Engineer: The target is a thiamine-binding protein domain-containing protein from Negativicutes: MNTLIALCIAPCGTGDEYAADVAEIVDIIRRSGLKSRTNSMFTEIEGEWDEVMSVVKKATFHFAERGIRTEVIMKADIRPGHTNMMTRKVAAVEDILKK

The starting nanobody, numbered sequentially along its chain, is: QVQLQESGGGLVAAGGSLRLSCAASGNIDDIVVVGWYRQAPGKERELVASISSFDFTRYADSVKGRFTISRDNAKNTVYLAMASLKPEDTAVYYCAAIDISRVDLDPGDEPAYPYWGQGTQVTVSS

Modelled complex:
Amino acid sequence: MNTLIALCIAPCGTGDEYAADVAEIVDIIRRSGLKSRTNSMFTEIEGEWDEVMSVVKKATFHFAERGIRTEVIMKADIRPGHTNMMTRKVAAVEDILKK
Amino acid sequence: QVQLQESGGGLVAAGGSLRLSCAASGNIDDIVVVGWYRQAPGKERELVASISSFDFTRYADSVKGRFTISRDNAKNTVYLAMASLKPEDTAVYYCAAIDISRVDLDPGDEPAYPYWGQGTQVTVSS
Repeated sequence: MNTLIALCIAPCGTGDEYAADVAEIVDIIRRSGLKSRTNSMFTEIEGEWDEVMSVVKKATFHFAERGIRTEVIMKADIRPGHTNMMTRKVAAVEDILKK
Repeated sequence: QVQLQESGGGLVAAGGSLRLSCAASGNIDDIVVVGWYRQAPGKERELVASISSFDFTRYADSVKGRFTISRDNAKNTVYLAMASLKPEDTAVYYCAAIDISRVDLDPGDEPAYPYWGQGTQVTVSS
């Protein structure tokens, strides 16, 4: 089933080098080929549930398997029978505001 | 830069099989998705199949169950195995690739593929 998530993976104890850790996560997400977009707070990913969750697992274990305490915050938005929610959610709001 | 070279096209009878190859060269470590597109005369180019570095695959509805995309990393080659070919599959087939530096900032409909091969003709006779 199509799944849109917002994801934040934070390895603990990395000080102020957070951008490098984010870049490692974004590299993993992009190599999956799933539709994704990174903003200032999180990375959005959209695809089939099992594929999305396998990417989240790989990104999380990237740090955890190296012995790093890792925190994951994820919000999922699942609307059965719909796809391309990353685009359509924003477009629907903008269309209403235009009126 | 990345260069893509297709091979394996040709003439085949309906119900037959072909395997297309897309060999990649250059800075191939940055490639994250490879796709096969086709364009029949008078029609728009359409995605046939794609494969990511995670082996996530996508297929057009018209080819599901008949075509299989696969990857051989040792040869830096992506294959499109086409079975149960129909005359409607007649087209020029193009290999295309996306690299990791592509930023998907806009929630647009299609990713822009910056790398394309020259195409290979597939003709399916009835």

Analyst: All structures and binding outcomes here are computed predictions, not measurements.

Engineer: What happens to binding when the nanobody carries V32D?

Analyst: Binding is predicted to deteriorate sharply. Val32, in the binder's CDR1, rests against target Arg30 and Arg31, and the mutant has no reliable pose. Aspartate might seem suited to arginines, but this spot probably needs nonpolar contact with their hydrocarbon stems.

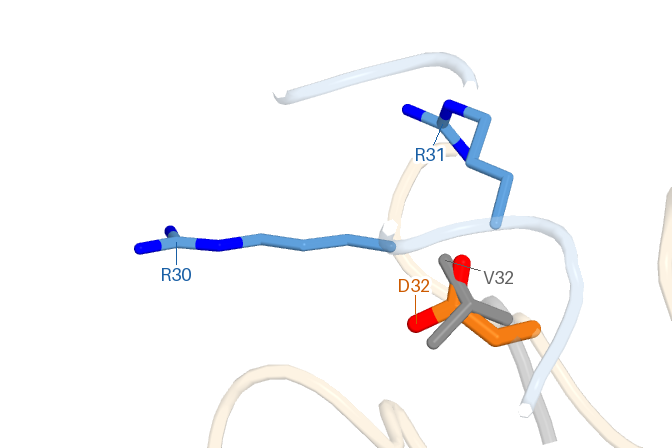
V32D beside target Arg30 and Arg31, with the old side chain gray, the new one orange and target residues blue. Throughout, dashed lines are the polar contacts of just the one model drawn; the text follows the consensus of the predictions, so the two can differ.

Engineer: Is the effect of D104I on affinity positive, negative or null?

Analyst: Roughly null in the prediction, so the parent stays. Binder Asp104, in CDR3, only grazes target Ser36 and Arg37. Isoleucine reaches target Arg30, but binder Val32 loses that contact, while binder Asp30 gains a salt bridge to target Arg31. These changes may cancel.

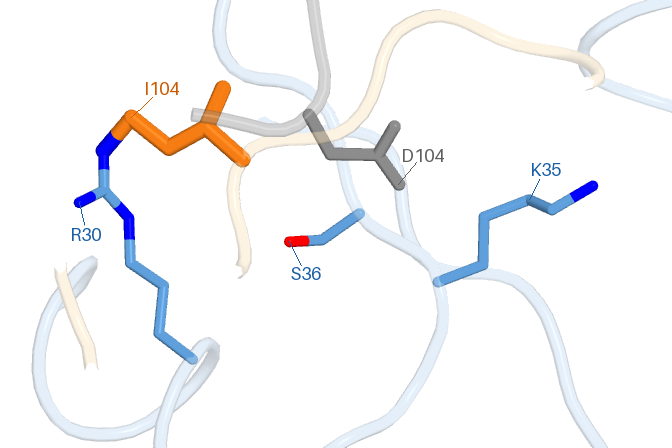
D104I with target Arg30, Lys35 and Ser36.

Engineer: Is the D29S mutant better, worse or the same as the parent?

Analyst: About the same, as modelled, and it is not kept. This CDR1 position hydrogen-bonds to target Arg31 through its backbone, which serine also does. The salt bridge from binder Asp30 appears again, without evident benefit.

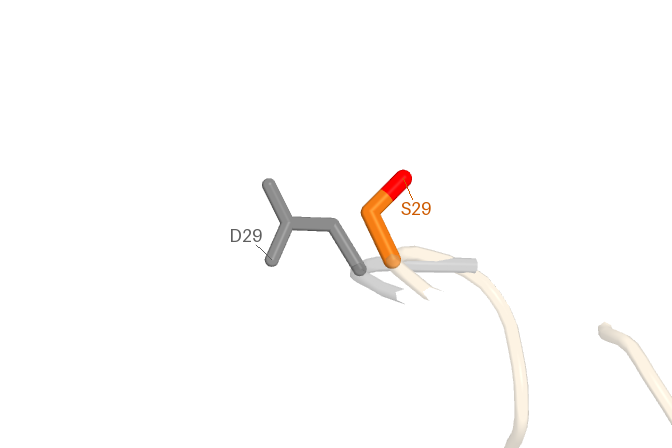
D29S, with no target residue near enough to draw.

Engineer: What happens to binding with I100A?

Analyst: It is expected to weaken. Ile100, in CDR3, lies against target Asp27, Arg30 and Arg31, and its backbone hydrogen-bonds to Arg30. The mutant cannot be placed with confidence, plausibly because alanine is too small to cover that stretch of helix.

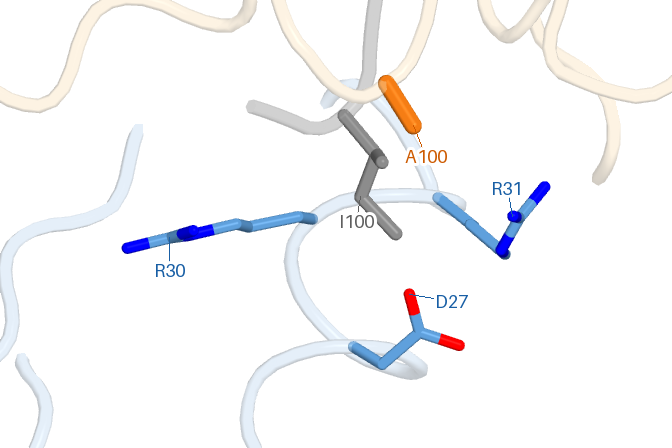
I100A with target Asp27, Arg30 and Arg31.

Engineer: Is the effect of F56S positive, negative or null?

Analyst: Strongly negative, by prediction. Phe56, in CDR2, covers target Ser32, Leu34, Glu51 and Val55. With serine no convincing complex emerges, suggesting that this partly hydrophobic patch needs a large nonpolar partner.

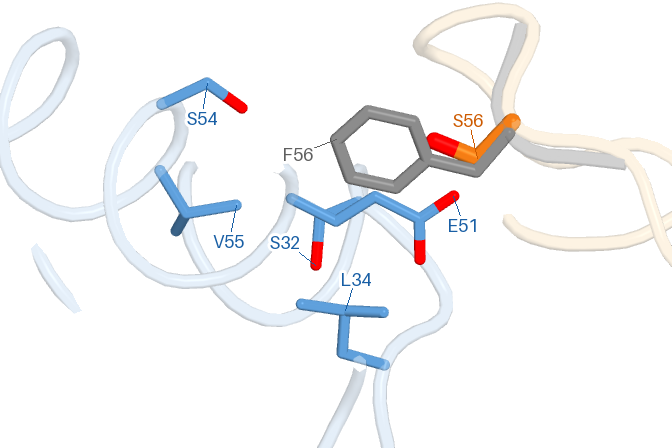
F56S laid onto the parent's pose, with target Ser32, Leu34, Glu51, Ser54 and Val55.

Engineer: Is S52D better, worse or the same?

Analyst: Far worse in computed binding. Binder Ser52, in CDR2, sits against target Ser32 and hydrogen-bonds to its backbone. The mutant has no dependable pose. Aspartate is larger, charged and unable to donate a hydrogen bond as a hydroxyl does, any of which could matter.

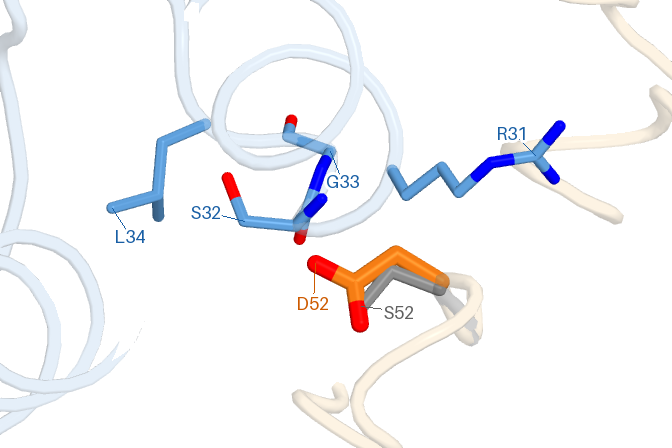
S52D laid onto the parent's pose, with target Arg31, Ser32, Gly33 and Leu34.

Engineer: What happens when the binder carries L105F?

Analyst: Predicted binding stays about level, and the starting design remains the parent. Leu105, in CDR3, just brushes target Arg37, and phenylalanine brushes target Lys35 and Ser36 instead. One marginal contact seems as good as another here.

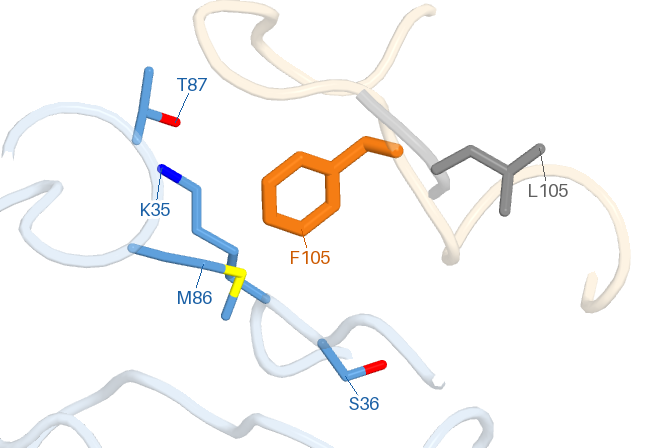
L105F with target Lys35, Ser36, Met86 and Thr87.

Engineer: Is the effect of E110I positive, negative or null?

Analyst: Positive in the prediction, and this mutant becomes the parent. Neither residue at this CDR3 position keeps contact with the target, so the effect looks indirect. Binder Asp30 gains its salt bridge to target Arg31, and binder Val32 and Val33 settle against target Gly33. Meanwhile, binder Val32 leaves target Arg30, and binder Ser53 loses its contact and backbone hydrogen bond with target Arg31.

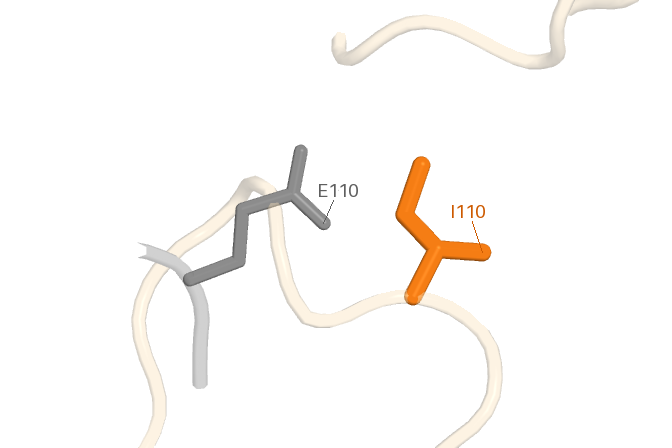
E110I, with the old binder laid onto the new pose and no target residue near enough to draw.

Engineer: Is L105A better, worse or the same as this new parent?

Analyst: Worse, as modelled. Both side chains only skim target Lys35. However, binder Val32 and Val33 leave target Gly33, and the parent's backbone hydrogen bond between binder Val103 and target Ser36 disappears. New CDR2 contacts apparently fail to compensate. Leucine may help hold CDR3 in shape.

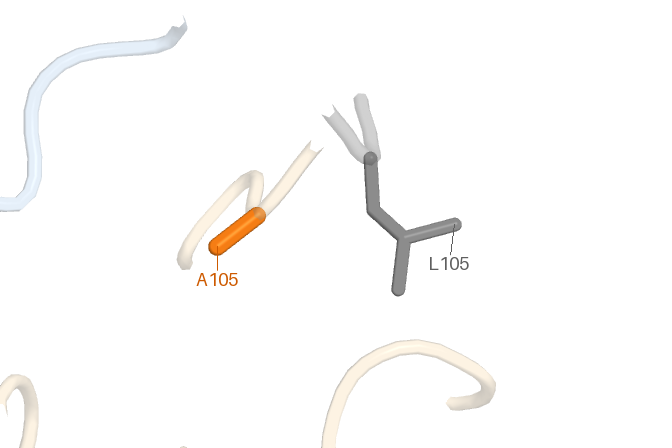
L105A, with no target residue near enough to draw.

Engineer: What happens to binding with V32F?

Analyst: It is predicted to fall steeply. The parent's valine meets target Arg31 and Gly33, whereas phenylalanine meets Arg30 and Arg31. Despite gains elsewhere, binder Val33 loses target Gly33, and binder Val103 loses both target Arg30 and the bond to Ser36. Together with V32D, this suggests a need for something both small and nonpolar.

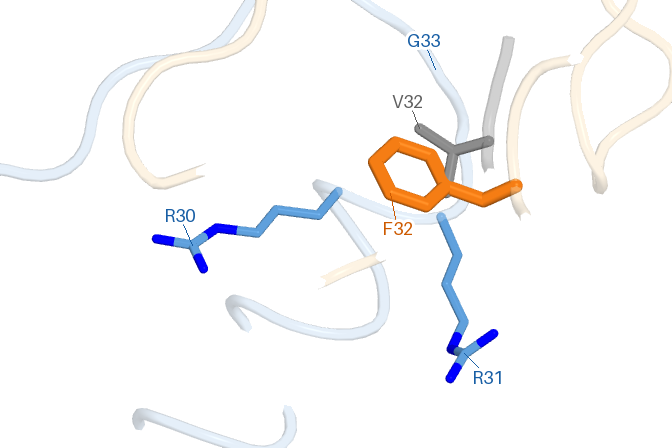
V32F with target Arg30, Arg31 and Gly33.

Engineer: Is the effect of D104R positive, negative or null?

Analyst: Strongly negative for predicted affinity. Binder Asp104 lightly contacts target Lys35, Ser36 and Arg37, and the mutant has no trustworthy pose. Since the earlier parent tolerates isoleucine, repulsion from those basic residues is a likelier cause than loss of the acid.

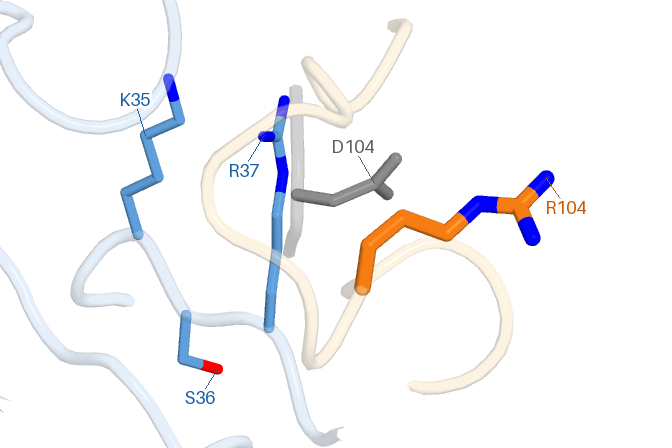
D104R laid onto the parent's pose, with target Lys35, Ser36 and Arg37.

Engineer: On this parent, is S52D better, worse or the same?

Analyst: Far worse again, by prediction. Binder Ser52 now lies against target Gly33 and still bonds to the backbone of target Ser32. Aspartate again leaves the pose unresolved, consistent with a snug site that suits a small hydroxyl group.

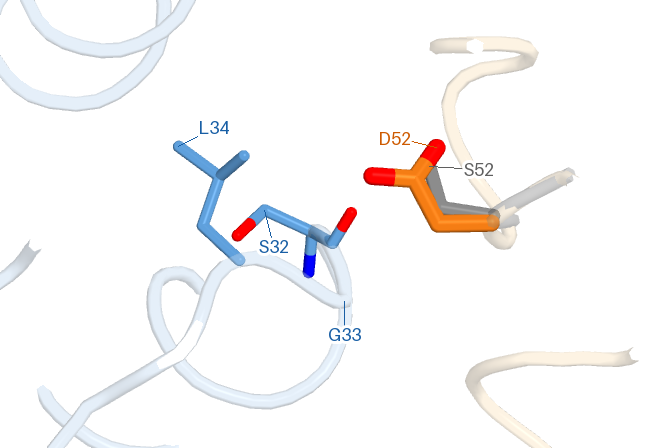
S52D laid onto the parent's pose, with target Ser32, Gly33 and Leu34.

Engineer: What happens when the binder carries P114K?

Analyst: Binding is expected to improve, so the parent now carries E110I/P114K. Neither proline nor lysine at this CDR3 position makes lasting contact with the target, and the contacts do not explain the gain. Altered loop flexibility or charge is a possibility.

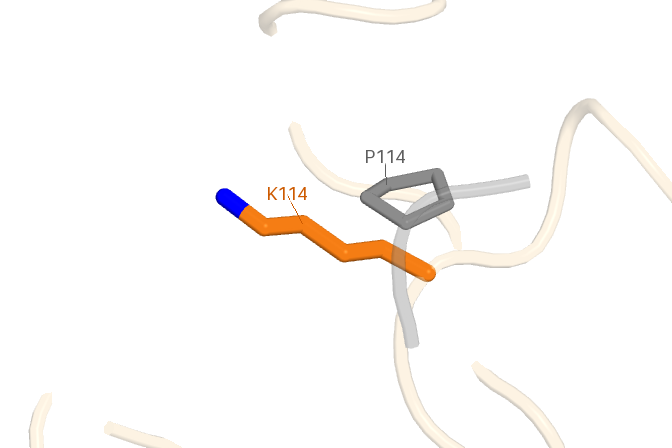
P114K, with no target residue near enough to draw.

Engineer: In this background, is the effect of L105F positive, negative or null?

Analyst: Strongly negative, as computed. Leucine only grazes target Lys35, while phenylalanine presses against target Arg30 and Gly33 and forms a backbone hydrogen bond with target Ser36. But although other contacts form too, binder Val32 and Val33 lose target Gly33, and binder Arg58 loses its salt bridge to target Glu51. The ring seems to gain contacts at the expense of more useful ones. A substitution that is neutral in one parent can be costly in another.

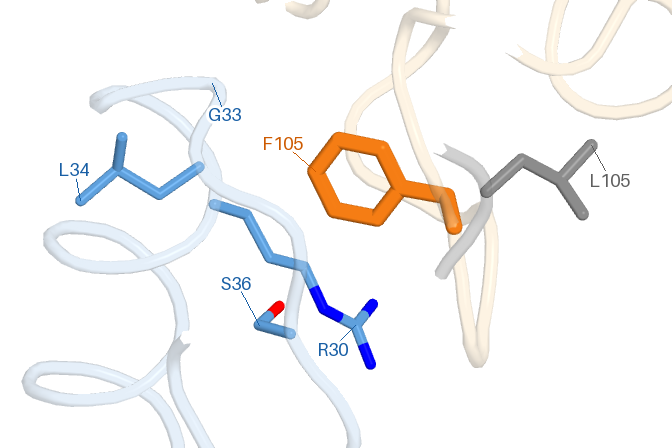
L105F with target Arg30, Gly33, Leu34 and Ser36.

Engineer: Is K114I better, worse or the same as the parent?

Analyst: Far worse in the prediction. Neither residue engages the target consistently, yet binder Val32 and Val33 leave target Gly33, and binder Val103 trades its bond to target Ser36 for contact with Gly33. Lysine beats both proline and isoleucine, so its benefit probably goes beyond simply removing proline.

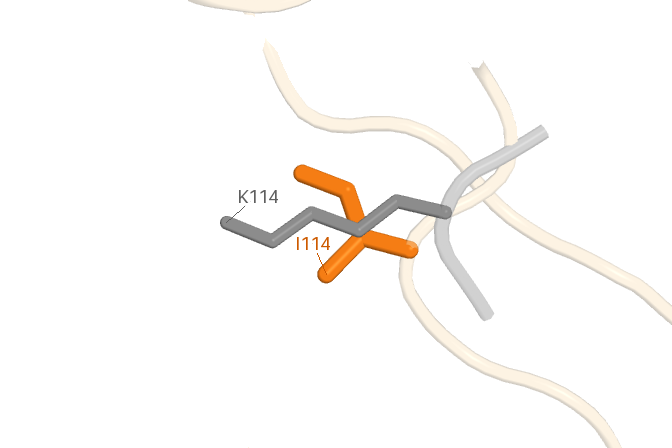
K114I, with no target residue near enough to draw.

Engineer: What happens to binding with D106G?

Analyst: Modelled binding deteriorates greatly. Asp106, in CDR3, has a glancing contact with target Lys35, which glycine lacks. The binder shifts position, separating its Val32 from target Gly33 and breaking the bond from its Val103 to target Ser36. Glycine may loosen the loop, and lost charge attraction could contribute.

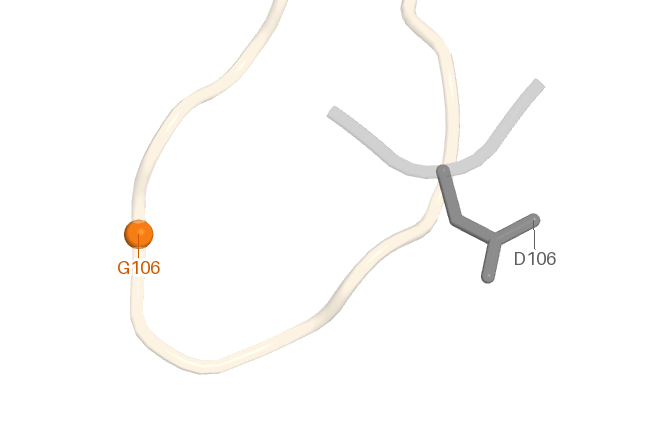
D106G, with the old binder laid onto the new pose and no target residue near enough to draw.

Engineer: Is the effect of D30E positive, negative or null?

Analyst: About null, by prediction, so the parent stays. Binder Asp30, in CDR1, forms a salt bridge with target Arg31, while the longer glutamate finds no stable partner. That bridge therefore seems to contribute little.

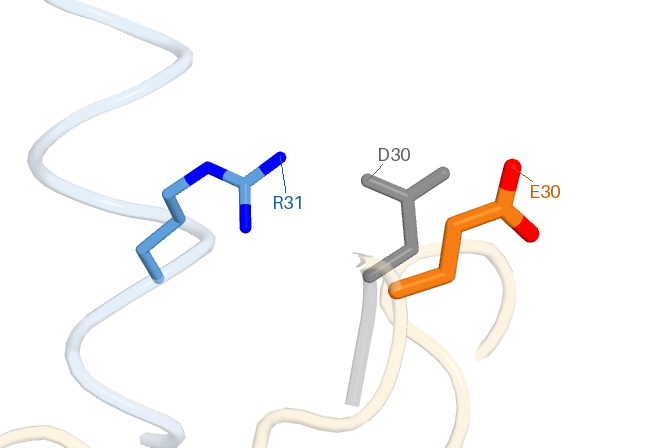
D30E with target Arg31.

Engineer: Which design is best overall?

Analyst: E110I/P114K, which is predicted to bind far better than the starting design, with moderate confidence in its interface. Its sequence is: QVQLQESGGGLVAAGGSLRLSCAASGNIDDIVVVGWYRQAPGKERELVASISSFDFTRYADSVKGRFTISRDNAKNTVYLAMASLKPEDTAVYYCAAIDISRVDLDPGDIPAYKYWGQGTQVTVSS

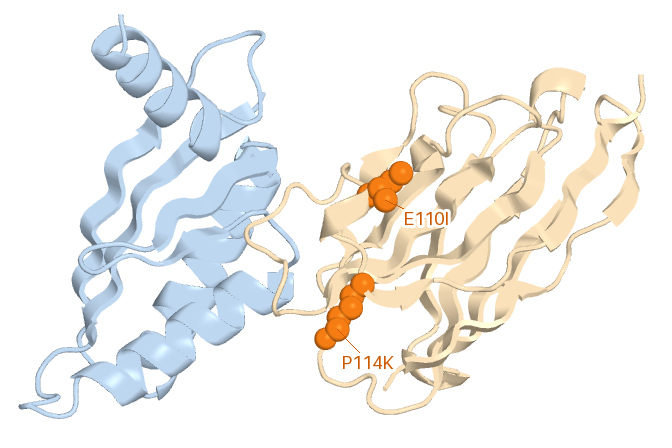
The final complex, with the target pale blue, the binder pale orange and the E110I/P114K side chains as orange spheres.

Engineer: What does this target want from a binder?

Analyst: The predictions favor nonpolar contact around target Arg30, Arg31 and Gly33, using a compact valine at binder position 32 and a larger aliphatic side chain like Ile100. In CDR2 they favor a small hydroxyl at Ser52 and a large hydrophobic group at Phe56, over target Leu34 and Val55. Binder Phe54 also covers target Val55, binder Arg58 pairs with target Glu51, binder Val33 meets target Gly33, and binder Val103 bonds to the backbone of target Ser36, though no mutant tests those positions. Away from the interface, the predictions favor binder Ile110 and Lys114, and at its edge they favor keeping Leu105 and Asp106.

They argue against aspartate at binder positions 32 or 52, aromatic bulk at 32 or, in the final background, 105, arginine at 104, and shrinking residues 56 or 100. The acidic side chains at binder positions 29 and 30 appear to matter less than close fit and backbone hydrogen bonding.